Engineer: How does a nanobody grip a surface where hydrophobic side chains lie among charged ones? The target is a glutaredoxin domain-containing protein from Arcella intermedia, and numbering runs sequentially along each chain.

Target: MTSPDSFIQETLNAHPVVVFSKSWCGYCTRVKGLFTKIGVTYHDVDLEKVSNGSGIQQTLKKMTGQSTVPSVWIGKKFVGGCDDTHRLHSNGKLKELLQNAQVSSNL

Starting nanobody: QVKLEESGGGSVQTGGSLRLTCAASGRTSSTYSMGWFRQAPGKEREFVSGINPNGYPTGYADSVKGRFTISRDNAKNTVDLQMNSLKPEDTAIYYCAARSRGAIIVDPEDVDYWGQGTQVTVSS

A model of the two together, with the target as the first chain:
Amino acid sequence: MTSPDSFIQETLNAHPVVVFSKSWCGYCTRVKGLFTKIGVTYHDVDLEKVSNGSGIQQTLKKMTGQSTVPSVWIGKKFVGGCDDTHRLHSNGKLKELLQNAQVSSNL
Amino acid sequence: QVKLEESGGGSVQTGGSLRLTCAASGRTSSTYSMGWFRQAPGKEREFVSGINPNGYPTGYADSVKGRFTISRDNAKNTVDLQMNSLKPEDTAIYYCAARSRGAIIVDPEDVDYWGQGTQVTVSS
């Protein structure tokens, strides 16, 4: 069984855009909707479906100081939550992050 | 509370180098995002560079890409900005910035703690 830290590192290494989420979370739906709208392929980790989702969420808190979902990561960099991601989009910085991570988008 | 103190500012000729250091004291955390902003005369404070809690740079302003490098040392609670190939347009007051969580810093709204600023002057 993979430790939460190993799972997170493997996930971030394998996917340039990662959203740690919960299916009931409206903010998670909004940020995923943003990525879909701008043509970004993202990897969704549903913390209620994966093994030891609570341990993963606790590890994300230890890494970032944020315990909430969504937890948005681009190019292994922690962006923040839904509001953080949308604000980056509105000021053009999300496009820059995606380009630096070599992620295709409609931006 | 968190106190941020910049050092390393000064005057240098075009093409020169400076290294700024921001020392954090008080209640500090390895989970803070950190960064540098600058304010030239008559202009608003602008983003220069940011860095994740784990030491990965999160971005650079287009005007400084390839010339400036941000780094951090969590054991010393410091963040450095190595500034190479300096130009007169880099002249500004440089401010250390911290966010009390690891989310990315890209503009002043993200910043919870500011340093006092250090002057960098680049002459022709």

Analyst: It has to cover the greasy groups while giving nearby charges suitable partners. All structures and outcomes here are computed predictions, untested by experiment. The starting binder mainly uses CDR3, which pairs backbone with the target's F78–V79 strand and forms salt bridges with its helical D84 and R87.

Engineer: What does T58→L do in the binder's CDR2?

Analyst: It scores far below the start. T58 rests against target K77, whereas the leucine variant has no reliable pose. A small polar side chain may suit that lysine better.

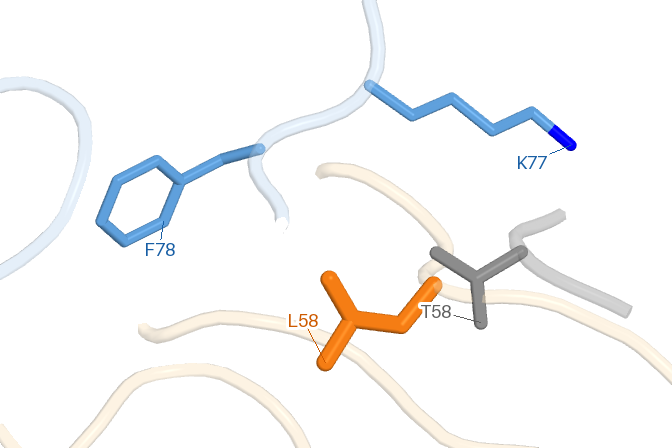
T58→L beside target K77 and F78, with the old side chain gray, the new one orange and target residues blue. The close-ups each come from a single predicted structure, whose polar contacts are dashed; some don't hold up in repeat predictions, and the text doesn't count them.

Engineer: And R99→W/I104→F/E109→R in CDR3?

Analyst: That is predicted to be very damaging. R99 pairs with target D84, I104 lies against V79 and L97, and E109 against R87. The variant cannot be placed confidently; lost charge pairing, crowding or repulsion could each contribute.

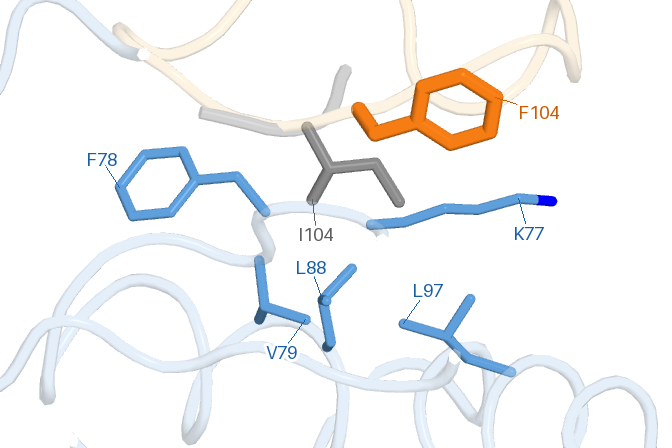
I104→F with target F78, V79, L88 and L97.

Engineer: How about R101→K/G102→S/I104→M?

Analyst: Binding is predicted to be much weaker. R101 bonds to target Q66 and D84, while G102 hydrogen-bonds backbone to backbone with T64. These substitutions look mild, but together they leave no dependable pose, and none can be singled out.

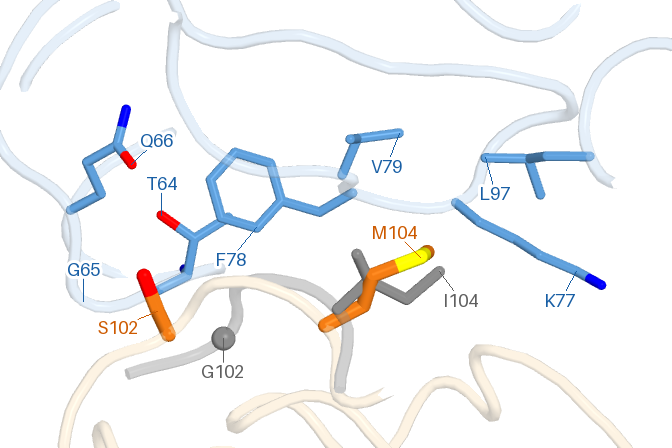
I104→M and G102→S with target T64, F78, V79 and L97.

Engineer: What about D110→Q alone?

Analyst: It scores far below the start. Binder D110 forms a salt bridge with target R87, which neutral glutamine cannot reproduce. The pose becomes uncertain, suggesting that the charge matters.

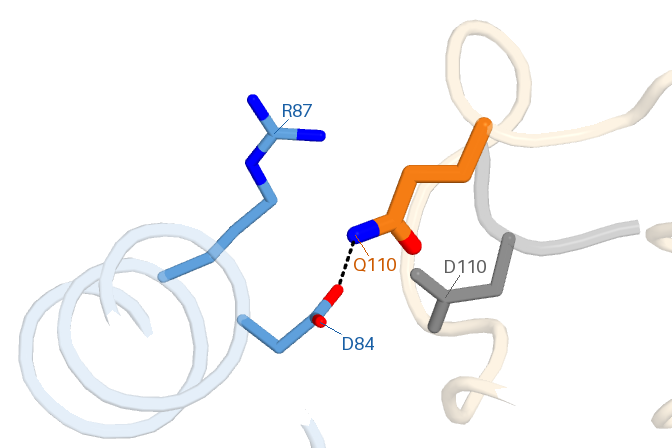
D110→Q with target D84 and R87.

Engineer: Back in CDR2, what does N52→Y do?

Analyst: This variant is predicted to bind more weakly. N52 only grazes target K76, K77 and F78. Tyrosine packs against K77 and F78 and hydrogen-bonds to the F78 backbone, but binder T58 loses its contact with K77. The ring may displace a useful neighbor.

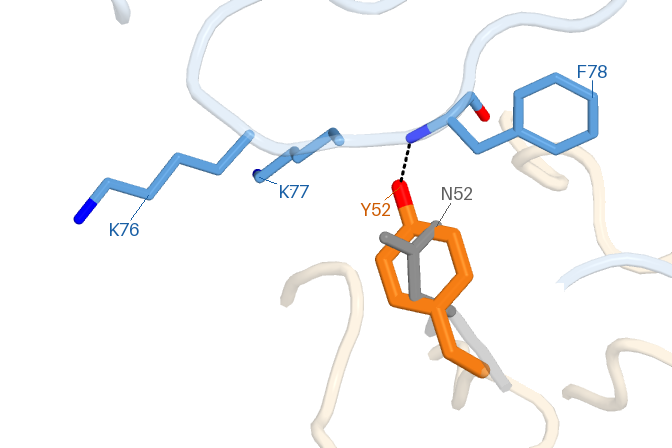
N52→Y with target K76, K77 and F78.

Engineer: And V106→M in CDR3?

Analyst: It is predicted to be advantageous and becomes the current lead. Valine touches target L88 and K93; methionine keeps both and reaches L97. Its longer, flexible side chain probably fits this nonpolar patch more fully.

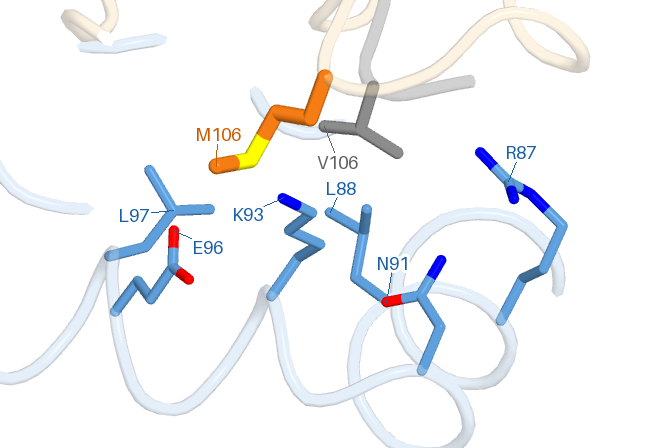
V106→M with target L88, K93 and L97.

Engineer: With M106 in place, how does P53→R/P57→N/I104→P fare?

Analyst: Far below the current lead, with no trustworthy pose. The binder's P53 and P57 only skim target M63 and K77, but may shape CDR2. Proline at 104 also lacks the backbone NH used in strand pairing. Either effect could be responsible.

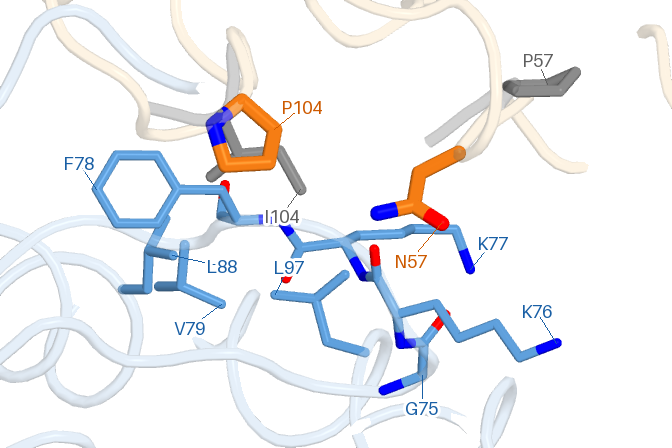
I104→P and P57→N, laid onto the earlier design's pose, with target K77, F78 and V79.

Engineer: What follows from R101→Y/G102→R/D107→E?

Analyst: Much weaker predicted binding. Tyrosine lies against target G65, Q66 and F78 but gives up the arginine's bonds to Q66 and D84. R102 keeps the T64 backbone bond and adds M63 contacts, while E107 keeps the hydrogen bond to N91 and pairs with K93. Binder T31 and T58, however, lose contact with T64 and K77, respectively. The gains apparently fail to cover the losses.

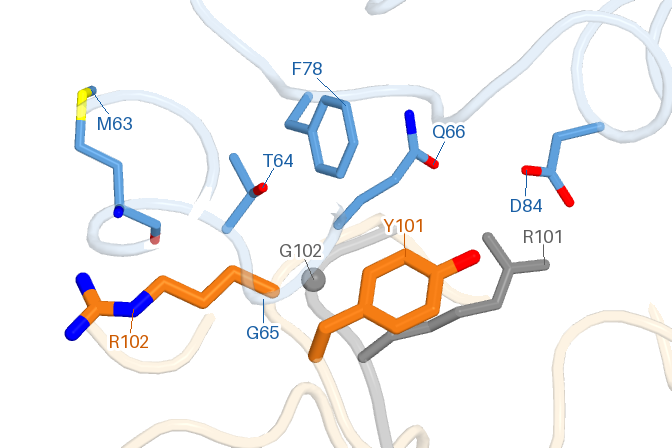
R101→Y and G102→R with target M63, T64, Q66, F78 and D84.

Engineer: Is T31→L in CDR1 any different?

Analyst: It is predicted to be severely damaging. Threonine sits against target T64 and G65, whereas leucine hardly reaches T64. The larger side chain may not fit so close to the target's backbone.

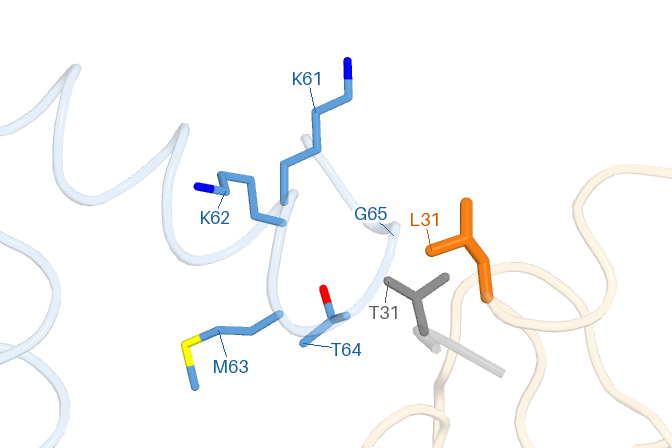
T31→L with target T64 and G65.

Engineer: What about P57→T by itself?

Analyst: It scores far below the current lead, and its pose is unresolved. P57 only brushes target K77, so contacts do not explain this. Proline's rigidity may support the loop.

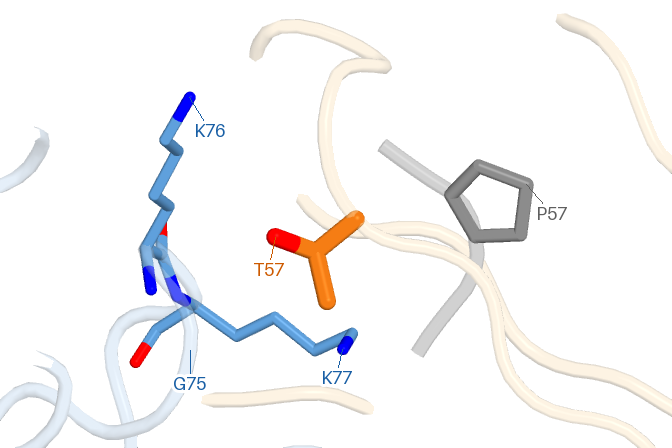
P57→T, laid onto the earlier design's pose, with target G75, K76 and K77.

Engineer: The next step is M106→L/D107→G/D110→G.

Analyst: That is expected to bind far more weakly. It alters the side chain against target L88, K93 and L97 and removes those bonding to N91 and R87. No convincing pose emerges. Losing D110 fits the earlier glutamine result, but leucine's own effect is unknown.

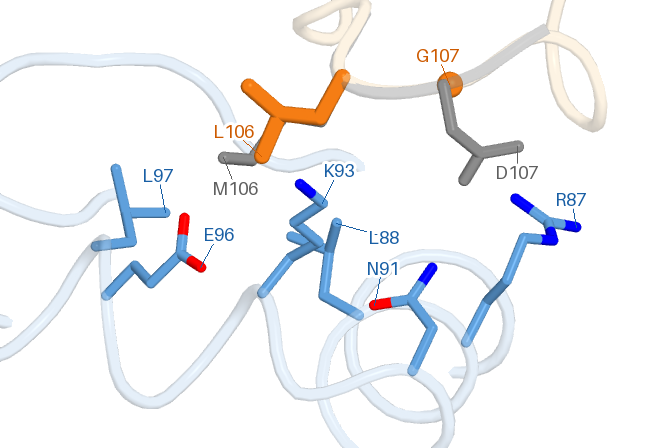
M106→L and D107→G with target R87, L88, N91, K93 and L97.

Engineer: And reversing a charge with R101→E?

Analyst: The prediction is heavily damaging. The bonds to target Q66 and D84 disappear, and glutamate makes only glancing contact around T64 to Q66 and F78. D84 probably repels it.

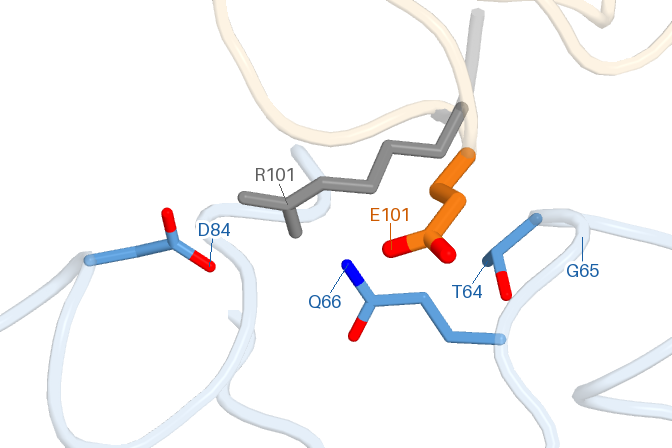
R101→E with target T64, G65, Q66 and D84.

Engineer: How does G102→Y do?

Analyst: It scores well below the current lead, by a large margin. Tyrosine packs against target M63, T64 and F78, but glycine's backbone bond to T64 is gone. Binder T31 also loses G65, and I104 loses its packing on V79. The ring seems to push the loop out of place.

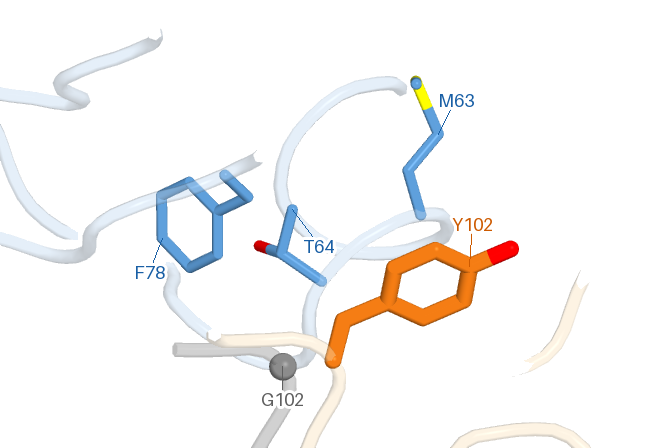
G102→Y with target M63, T64 and F78.

Engineer: What happens with I104→S?

Analyst: Predicted binding is far weaker, with no settled pose. Isoleucine pairs backbone with target F78 and V79 and covers V79 and L97. Small, polar serine is probably a poor match for those hydrophobic neighbors.

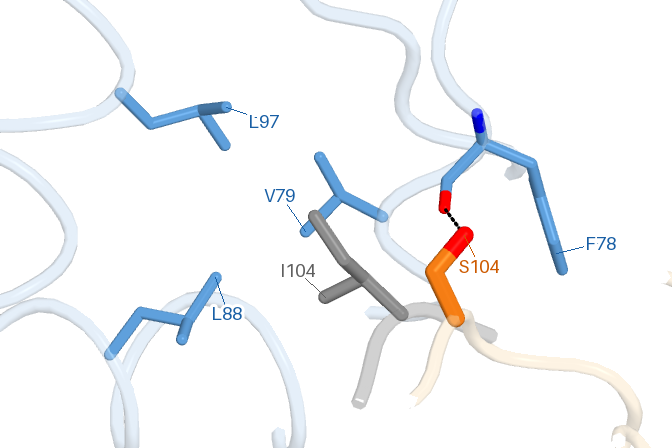
I104→S with target F78, V79, L88 and L97.

Engineer: And M106→D?

Analyst: It is predicted to be very damaging, and the binder's placement becomes uncertain. Although target K93 is nearby, aspartate would put a charge where methionine meets L88 and L97, likely at a high cost in lost hydration.

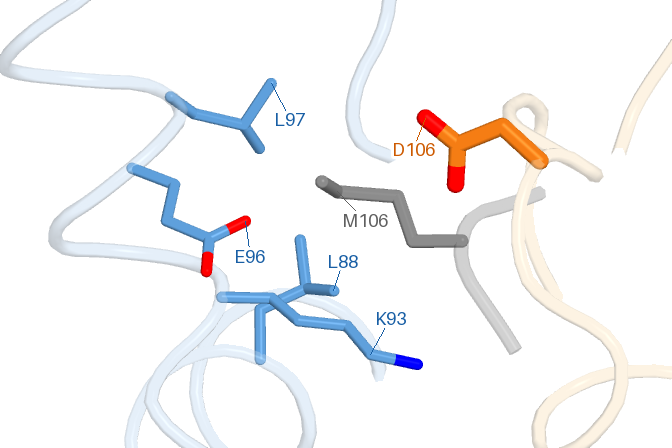
M106→D with target L88, K93, E96 and L97.

Engineer: What about T31→I/P53→Y/I104→T?

Analyst: This scores far below the current lead and lacks a reliable pose. It adds bulk near target T64 and M63 and a hydroxyl beside V79 and L97. That echoes the results with L31 and S104, though the contributions cannot be separated.

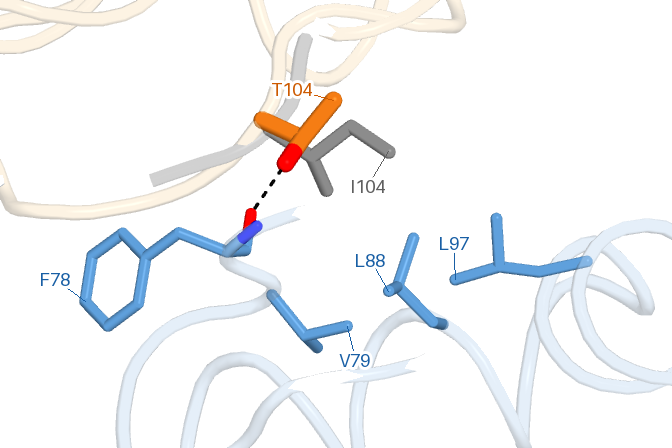
I104→T with target F78, V79, L88 and L97.

Engineer: How does N52→R/G102→Y/D107→W compare?

Analyst: It is predicted to bind much more weakly, again without a clear pose. Arginine brings positive charge near target K76 and K77, and tryptophan replaces the aspartate bonded to N91. Y102 scores poorly alone, so this says little about the other mutations.

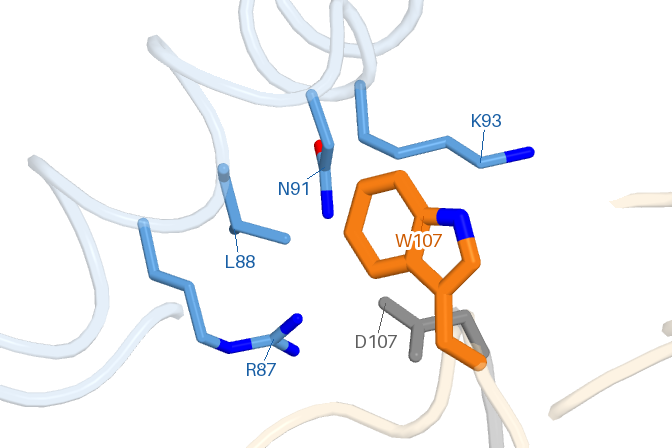
D107→W, laid onto the earlier design's pose, with target R87, L88, N91 and K93.

Engineer: And T31→A/Y56→E/I104→V?

Analyst: This scores above the current lead and replaces it. A31 keeps contact with target T64 but not G65. Binder position 56 has no steady contact before or after. V104 retains the F78 backbone bond but loses the V79 bond and the packing on V79 and L97, while M106 trades L88 for E96. Smaller side chains may let the loops settle, but the contacts do not clearly explain the gain, and no single mutation earns the credit.

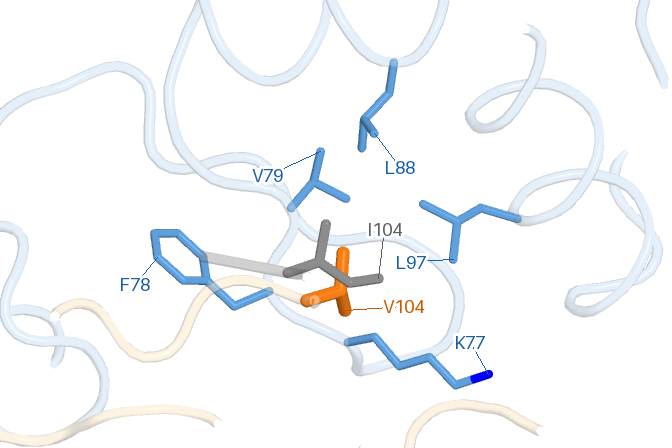
I104→V with target F78, V79, L88 and L97.

Engineer: Which design is best overall?

Analyst: The one carrying T31→A/Y56→E/I104→V/V106→M. It scores far above the start, and its predicted interface is confident.

Final nanobody: QVKLEESGGGSVQTGGSLRLTCAASGRTSSAYSMGWFRQAPGKEREFVSGINPNGEPTGYADSVKGRFTISRDNAKNTVDLQMNSLKPEDTAIYYCAARSRGAVIMDPEDVDYWGQGTQVTVSS

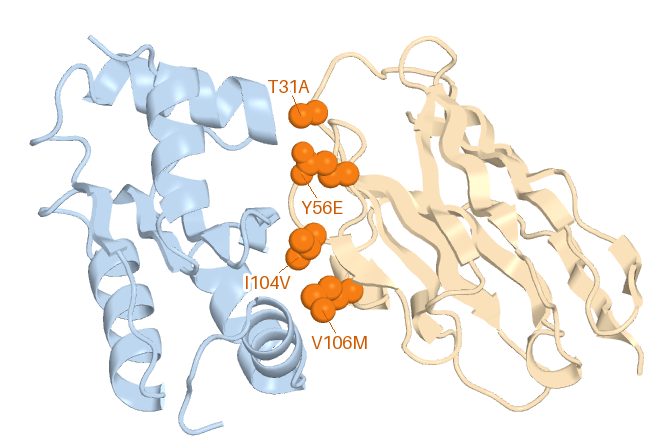
The final complex, with the target pale blue, the binder pale orange and side chains that differ from the start as orange spheres.

Engineer: So what does this target want from a binder?

Analyst: The predictions favor a CDR3 that lies close to the target's backbone, with G102 bonded to T64, A103 against F78 and a compact hydrophobic residue at 104 paired with F78's backbone. Flexible, nonpolar M106 suits the patch around target K93 and L97. Complementary charges complete the interface: binder R99 and R101 face D84, and D110 faces R87.

Outside CDR3, they favor a small residue at 31 near target T64, threonine at 58 against K77, and proline at 57. They disfavor bulk at binder positions 31, 52 and 102, polar side chains at 104, an acid at 101 or 106, and a neutral 110, and they give little reward for new contacts that displace existing ones.